# Side-chain substitutions in a nanobody against a bacterial acetyltransferase

The surface this nanobody covers on its target, a bacterial acetyltransferase, is built from loops in which glycines lie among aromatic, aliphatic and charged side chains. All structures and binding effects described here come from computational prediction, not from experiment.

Target sequence: MRSANPGFFRWYLKTLRKLYKQAKIIHQIKRDNPTVNIEDDVLIISPKNLVLGKNVVIQKGTILHCGGKSWSNYGGKITIGDNCEIGPYCVIYGAGEVEMKSGSGIAMGVRLLSQEIDAPRVWREGRSLSTSKLPLRFAKVVLEEGVWVGANAIILPGVTIGKGGGVAPGAIVHKDVPAFKMALAPPARIIRSTPPEHEEERL

Starting nanobody: QVQLVESGGGLVQAGGSLRLSCAASGFTSSNSNMYWYRQAPGKEREWVAAILVKLGTTEYADSVKGRFTISRDNAKNTVYLQMNSLKPEDTAVYYCYVQGFMMYWGQGTQVTVSA

Numbering is sequential along each chain and follows no antibody scheme. Each round modifies the template, meaning the best design so far.

## Round 1: position 52

In CDR2, leucine 52, which rests against target Gly164 and Phe180, is changed to serine. With this substitution, predicted affinity falls steeply, and the template stays. The variant has no reliable pose. A small polar side chain probably cannot replace leucine's nonpolar cover over this patch.

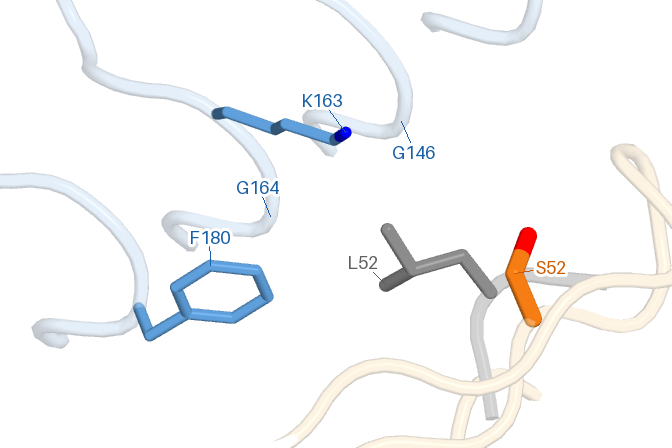
Leucine 52 to serine near target Gly164 and Phe180, with the variant overlaid on the earlier pose (old side chain gray, new orange, target residues blue). Dashes in these pictures mark polar contacts in a single prediction; a bond that most other predictions lack is treated as absent in the text.

## Round 2: position 99

Glutamine 99 to methionine alters a CDR3 residue that touches target Trp148. Given this substitution, the binder is expected to bind better, and the variant becomes the template. Met99 keeps the Trp148 contact and also reaches target Gly165, Gly166 and Met182, while binder Met103 gains target Val167. A flexible nonpolar chain seems to suit this largely apolar surface better than an amide.

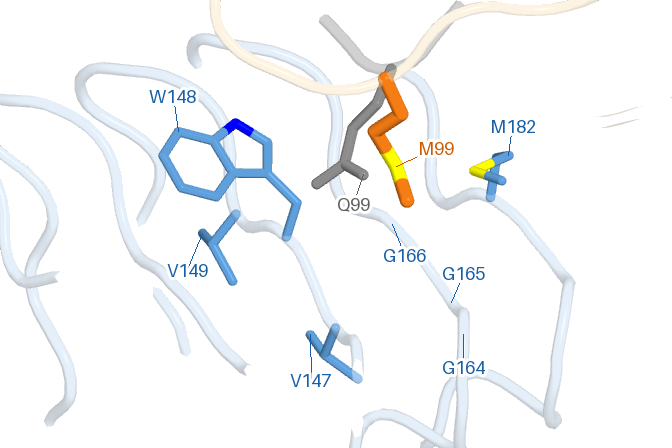
Glutamine 99 to methionine, with target Trp148, Gly165, Gly166 and Met182.

## Round 3: position 102

Methionine 102 to serine replaces a CDR3 residue with no stable target contact in the template. By the model's reckoning, the variant binds about as well as the template, which is retained. Ser102 also lacks a steady partner, which may explain the tolerance. Binder Met99 loses target Gly165 and binder Met103 loses target Val167, at no evident cost.

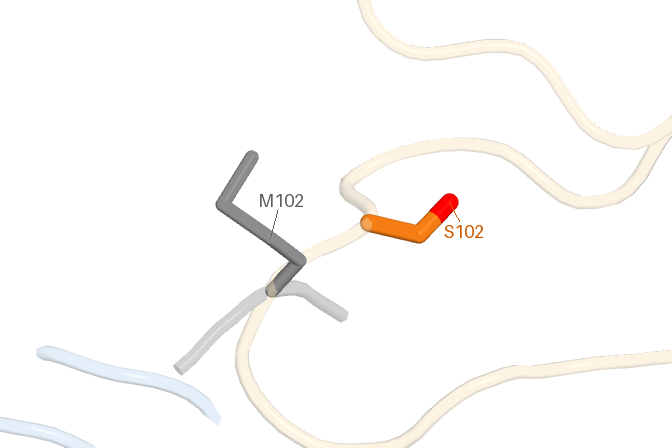
Methionine 102 to serine, with the old binder overlaid on the new pose and no target residue close enough to draw.

## Round 4: positions 99, 100 and 103

Three CDR3 substitutions come together: methionine 99 to alanine, glycine 100 to serine and methionine 103 to glycine. Met99 touches target Trp148, Gly165, Gly166 and Met182; the Gly100 backbone hydrogen-bonds to Trp148; and Met103 covers target Val167, Ala168 and Pro169.

Of the two designs, the template is the better predicted binder and is kept. Ser100 preserves the hydrogen bond, but Ala99 reaches only Trp148 and Gly103 has no steady contact. Lost nonpolar packing is a plausible cause, although no substitution is isolated.

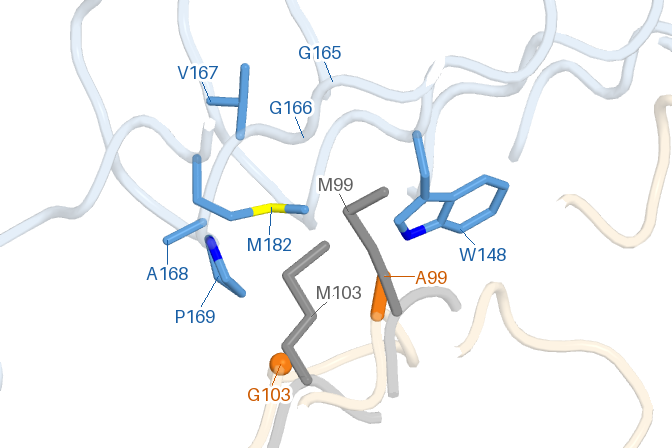
Methionine 99 to alanine and methionine 103 to glycine, with target Trp148, Val167, Pro169 and Met182.

## Round 5: position 100

Glycine 100 to valine changes the residue whose backbone hydrogen-bonds to target Trp148. With valine here, computed affinity drops, so the template stands. The hydrogen bond disappears, and binder Met99 and Met103 exchange some of their target partners. A branched side chain may prevent the backbone shape that glycine allows.

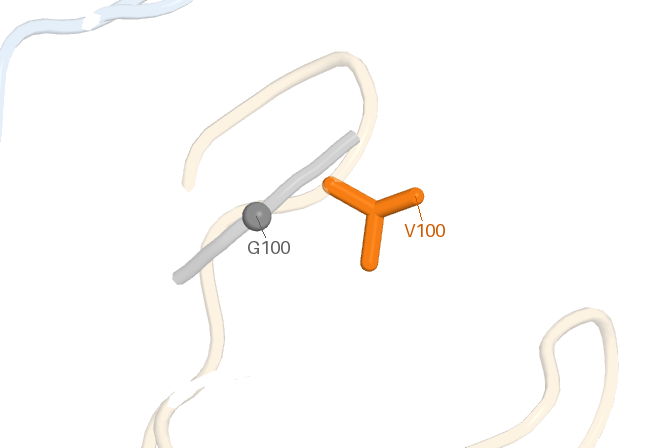
Glycine 100 to valine, with the old binder overlaid on the new pose and no target residue within drawing range.

## Round 6: positions 35, 52 and 97

This round combines tyrosine 35 to tryptophan, leucine 52 to aspartate and tyrosine 97 to isoleucine. Tyr35 in CDR1 hydrogen-bonds to the backbone of target Gly164, both tyrosines touch target Met182, and Leu52 meets Gly164 and Phe180.

Given all three, the binder is predicted to bind far worse and is set aside. No dependable pose emerges. Removing the Tyr35 hydroxyl and placing a charge against Phe180 could both be costly, but their effects cannot be separated.

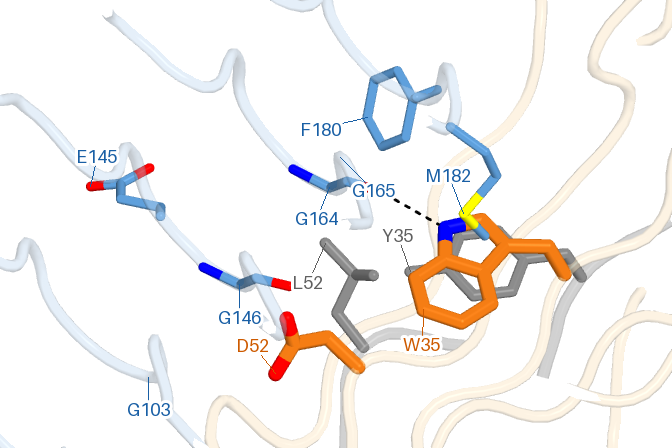
Tyrosine 35 to tryptophan and leucine 52 to aspartate, with target Gly164, Phe180 and Met182.

## Round 7: position 34

Methionine 34 to serine affects a CDR1 residue without a consistent target contact. The model rates the variant about level with the template, which remains. Ser34 likewise has no partner, and only the contact between binder Met99 and target Gly165 is lost, suggesting little direct role in binding.

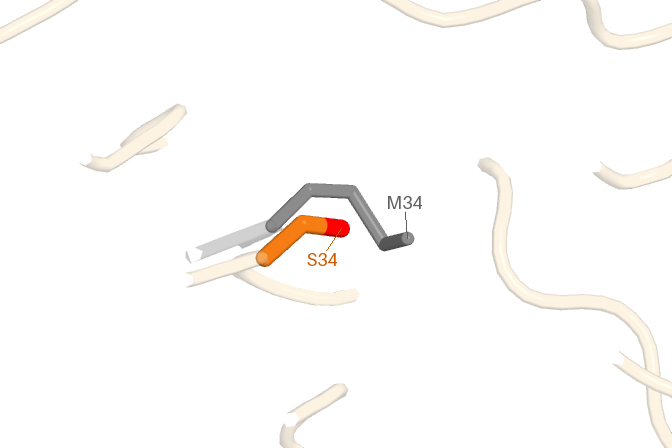
Methionine 34 to serine, with no target residue near enough to draw.

## Round 8: positions 28, 54 and 102

The substitutions are threonine 28 to isoleucine in CDR1, lysine 54 to asparagine in CDR2 and methionine 102 to serine in CDR3. Only Lys54 steadily engages the target, touching Gly103 and forming a salt bridge with Glu85.

Between template and variant, the better predicted binder is the variant, and all three substitutions are carried forward. Asn54 keeps only Gly103, while Ile28 and Ser102 make no steady contact. Binder Asn31 now hydrogen-bonds to Glu85 and binder Phe101 meets target Ala107, although Met99 loses target Gly165 and Met182. The new contacts may outweigh the losses, but no single substitution can be credited.

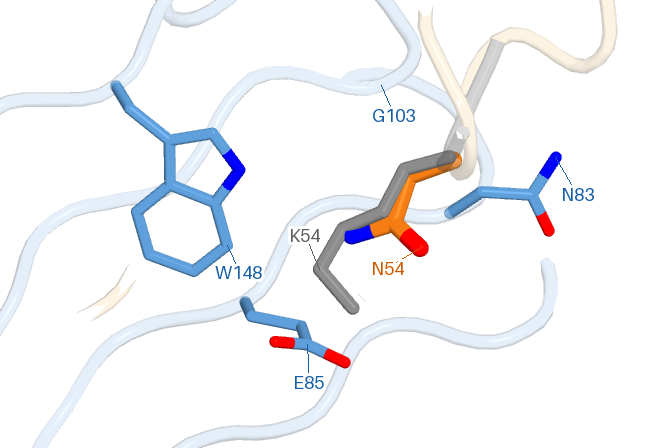
Lysine 54 to asparagine, with target Asn83, Glu85, Gly103 and Trp148.

## Round 9: position 31

Asparagine 31 to aspartate alters a CDR1 residue that hydrogen-bonds to target Glu85 and lies against Trp148. Where this substitution is made, modelled affinity declines, and the template is kept. Asp31 sits close to Glu85, so repulsion between two carboxylates probably replaces a favorable hydrogen bond.

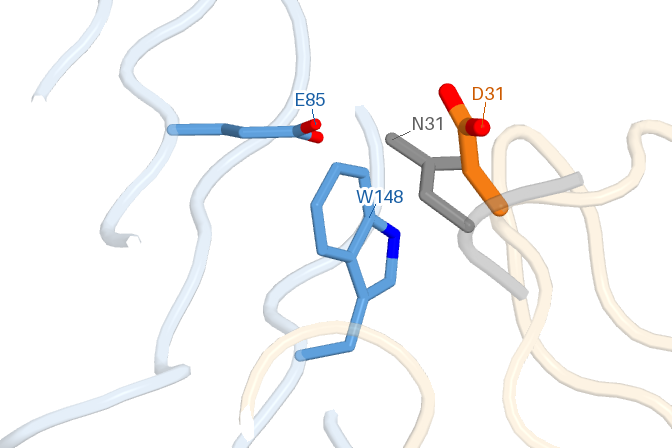
Asparagine 31 to aspartate beside target Glu85 and Trp148.

## Round 10: position 101

Phenylalanine 101 to arginine replaces a CDR3 ring that contacts target Ala107 and Trp148. With arginine, the binder is expected to bind much as before, and the template is unchanged. Arg101 retains Trp148, hydrogen-bonds to target Gln59 and forms a salt bridge with Glu85, which also gains a hydrogen bond from binder Asn54. These polar gains may only offset the lost ring packing and the cost of shedding water.

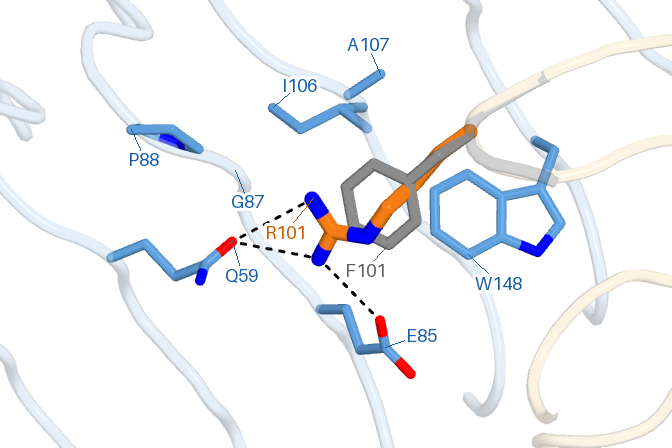
Phenylalanine 101 to arginine, with target Gln59, Glu85, Ala107 and Trp148.

## Round 11: positions 52, 54 and 101

Leucine 52 to arginine accompanies asparagine 54 to serine and phenylalanine 101 to methionine. On the target, Leu52 touches Lys163, Gly164 and Phe180; Asn54 touches Gly103; and Phe101 touches Ala107 and Trp148.

By the model's estimate, the variant is a far weaker binder and is dropped. It cannot be placed with confidence. A bulky positive residue in a nonpolar site beside Lys163 is a likely contributor, though the other substitutions may matter too.

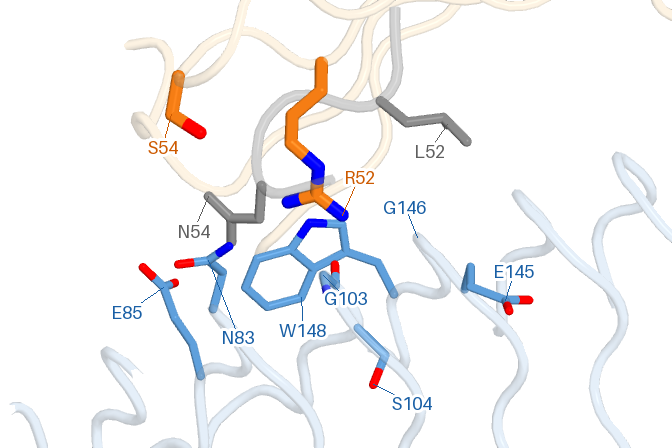
Leucine 52 to arginine and asparagine 54 to serine near target Glu85, Gly103 and Gly146, with the variant overlaid on the earlier pose.

## Round 12: position 34

Methionine 34 to serine is applied to the present template, in which Met34 again has no stable target contact. Of the pair, the variant is the better predicted binder and becomes the template. Ser34 makes no steady contact itself, but binder Tyr35 now packs against target Gly164 and Leu52 gains target Gly146. The effect may be an indirect settling of nearby residues; the contacts do not explain why it differs from round 7.

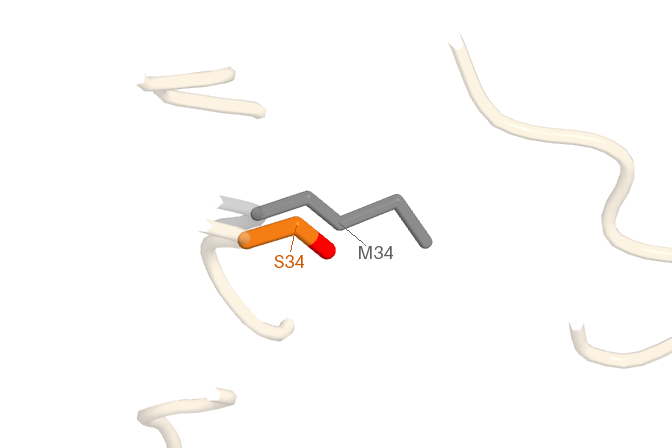
Methionine 34 to serine, with no target residue in drawing range.

## Round 13: positions 52, 100 and 103

This round joins leucine 52 to asparagine, glycine 100 to alanine and methionine 103 to serine. On the target, Leu52 contacts Gly146, Lys163, Gly164 and Phe180; Gly100 only grazes Trp148, Val149 and Gly150; and Met103 covers Val167, Ala168, Met182 and Leu184.

With these substitutions, predicted affinity falls sharply, and the template stays. The pose is unreliable. Making two nonpolar contact residues polar probably contributes, but neither is tested alone here.

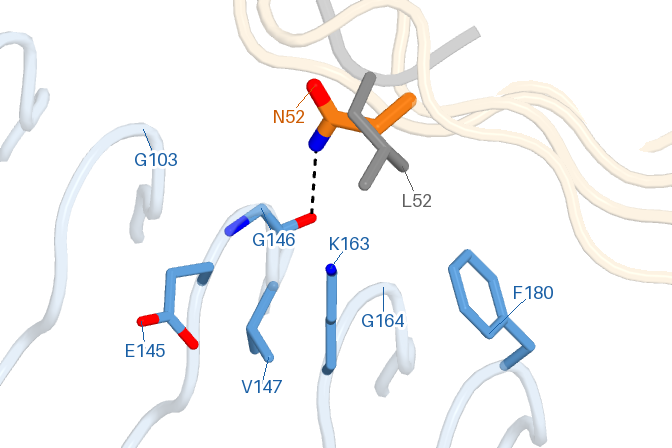
Leucine 52 to asparagine among target Gly146, Lys163, Gly164 and Phe180.

## Round 14: position 52

Leucine 52 to phenylalanine changes the residue lying against target Gly146, Lys163, Gly164 and Phe180. Given phenylalanine, the binder is expected to bind much worse, and leucine is retained. Phe52 keeps all these partners except Lys163. Binder Tyr35 shifts from target Met182 to Phe180, Ala50 loses Phe180, and Asn33 loses target Trp148, while Met99 gains target Val149. The larger ring appears to disturb its neighbors, suggesting that shape matters here as well as hydrophobicity.

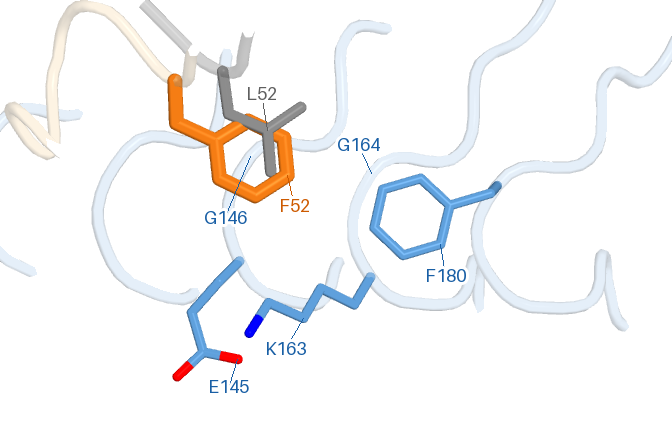
Leucine 52 to phenylalanine, with target Gly146, Lys163, Gly164 and Phe180.

## Round 15: position 97

Tyrosine 97 to histidine alters a CDR3 residue resting on target Met182. The model judges the variant about as good a binder as the template, which is kept. His97 maintains the contact, although binder Tyr37 loses its own with Met182. Either ring seems adequate.

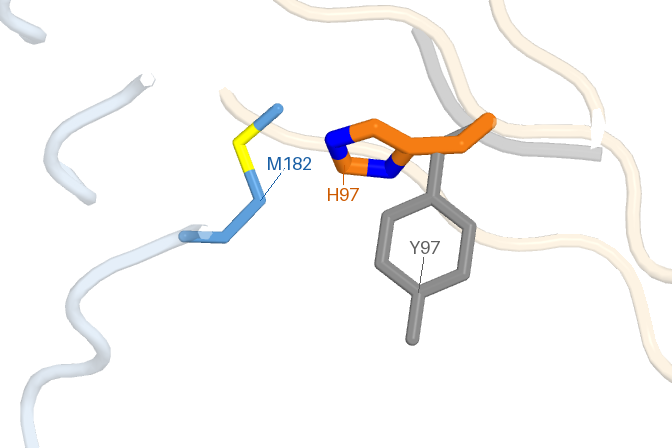
Tyrosine 97 to histidine beside target Met182.

## Final design and preferences of the target

The best design is the round 12 variant, which ranks far above the start in predicted binding and has a confidently modelled interface. It carries threonine 28 to isoleucine, methionine 34 to serine, lysine 54 to asparagine, glutamine 99 to methionine and methionine 102 to serine.

Final nanobody: QVQLVESGGGLVQAGGSLRLSCAASGFISSNSNSYWYRQAPGKEREWVAAILVNLGTTEYADSVKGRFTISRDNAKNTVYLQMNSLKPEDTAVYYCYVMGFSMYWGQGTQVTVSA

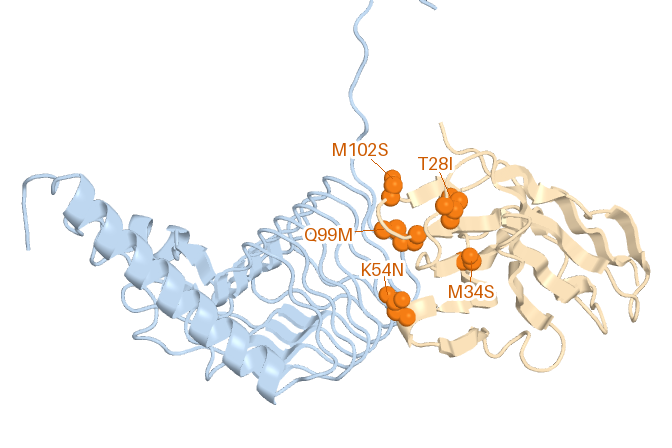
The final complex, with the target pale blue, the binder pale orange and side chains that differ from the start as orange spheres.

The predictions favor close nonpolar packing around target Trp148, Phe180 and Met182. Binder Leu52, beside Phe180, appears most demanding: serine and phenylalanine each fare far worse, as do combinations containing aspartate, arginine or asparagine. Methionine is favored at 99, glycine over valine at 100 and, on evidence from combinations only, methionine at 103. Position 101 accepts phenylalanine or arginine, 97 accepts tyrosine or histidine, and serine suffices at 34 and 102.

Among polar contacts, the modelled interface pairs binder Asn31 with target Glu85 and binder Glu59 with target Lys163. Binder Asn33, Tyr35 and Tyr37 hydrogen-bond to the backbones of target Gly146, Gly164 and Phe180, respectively, though none of these three is varied alone. The predictions argue against an acid facing Glu85, stripping the CDR3 methionines at 99 and 103, and changing the size or polarity of residue 52.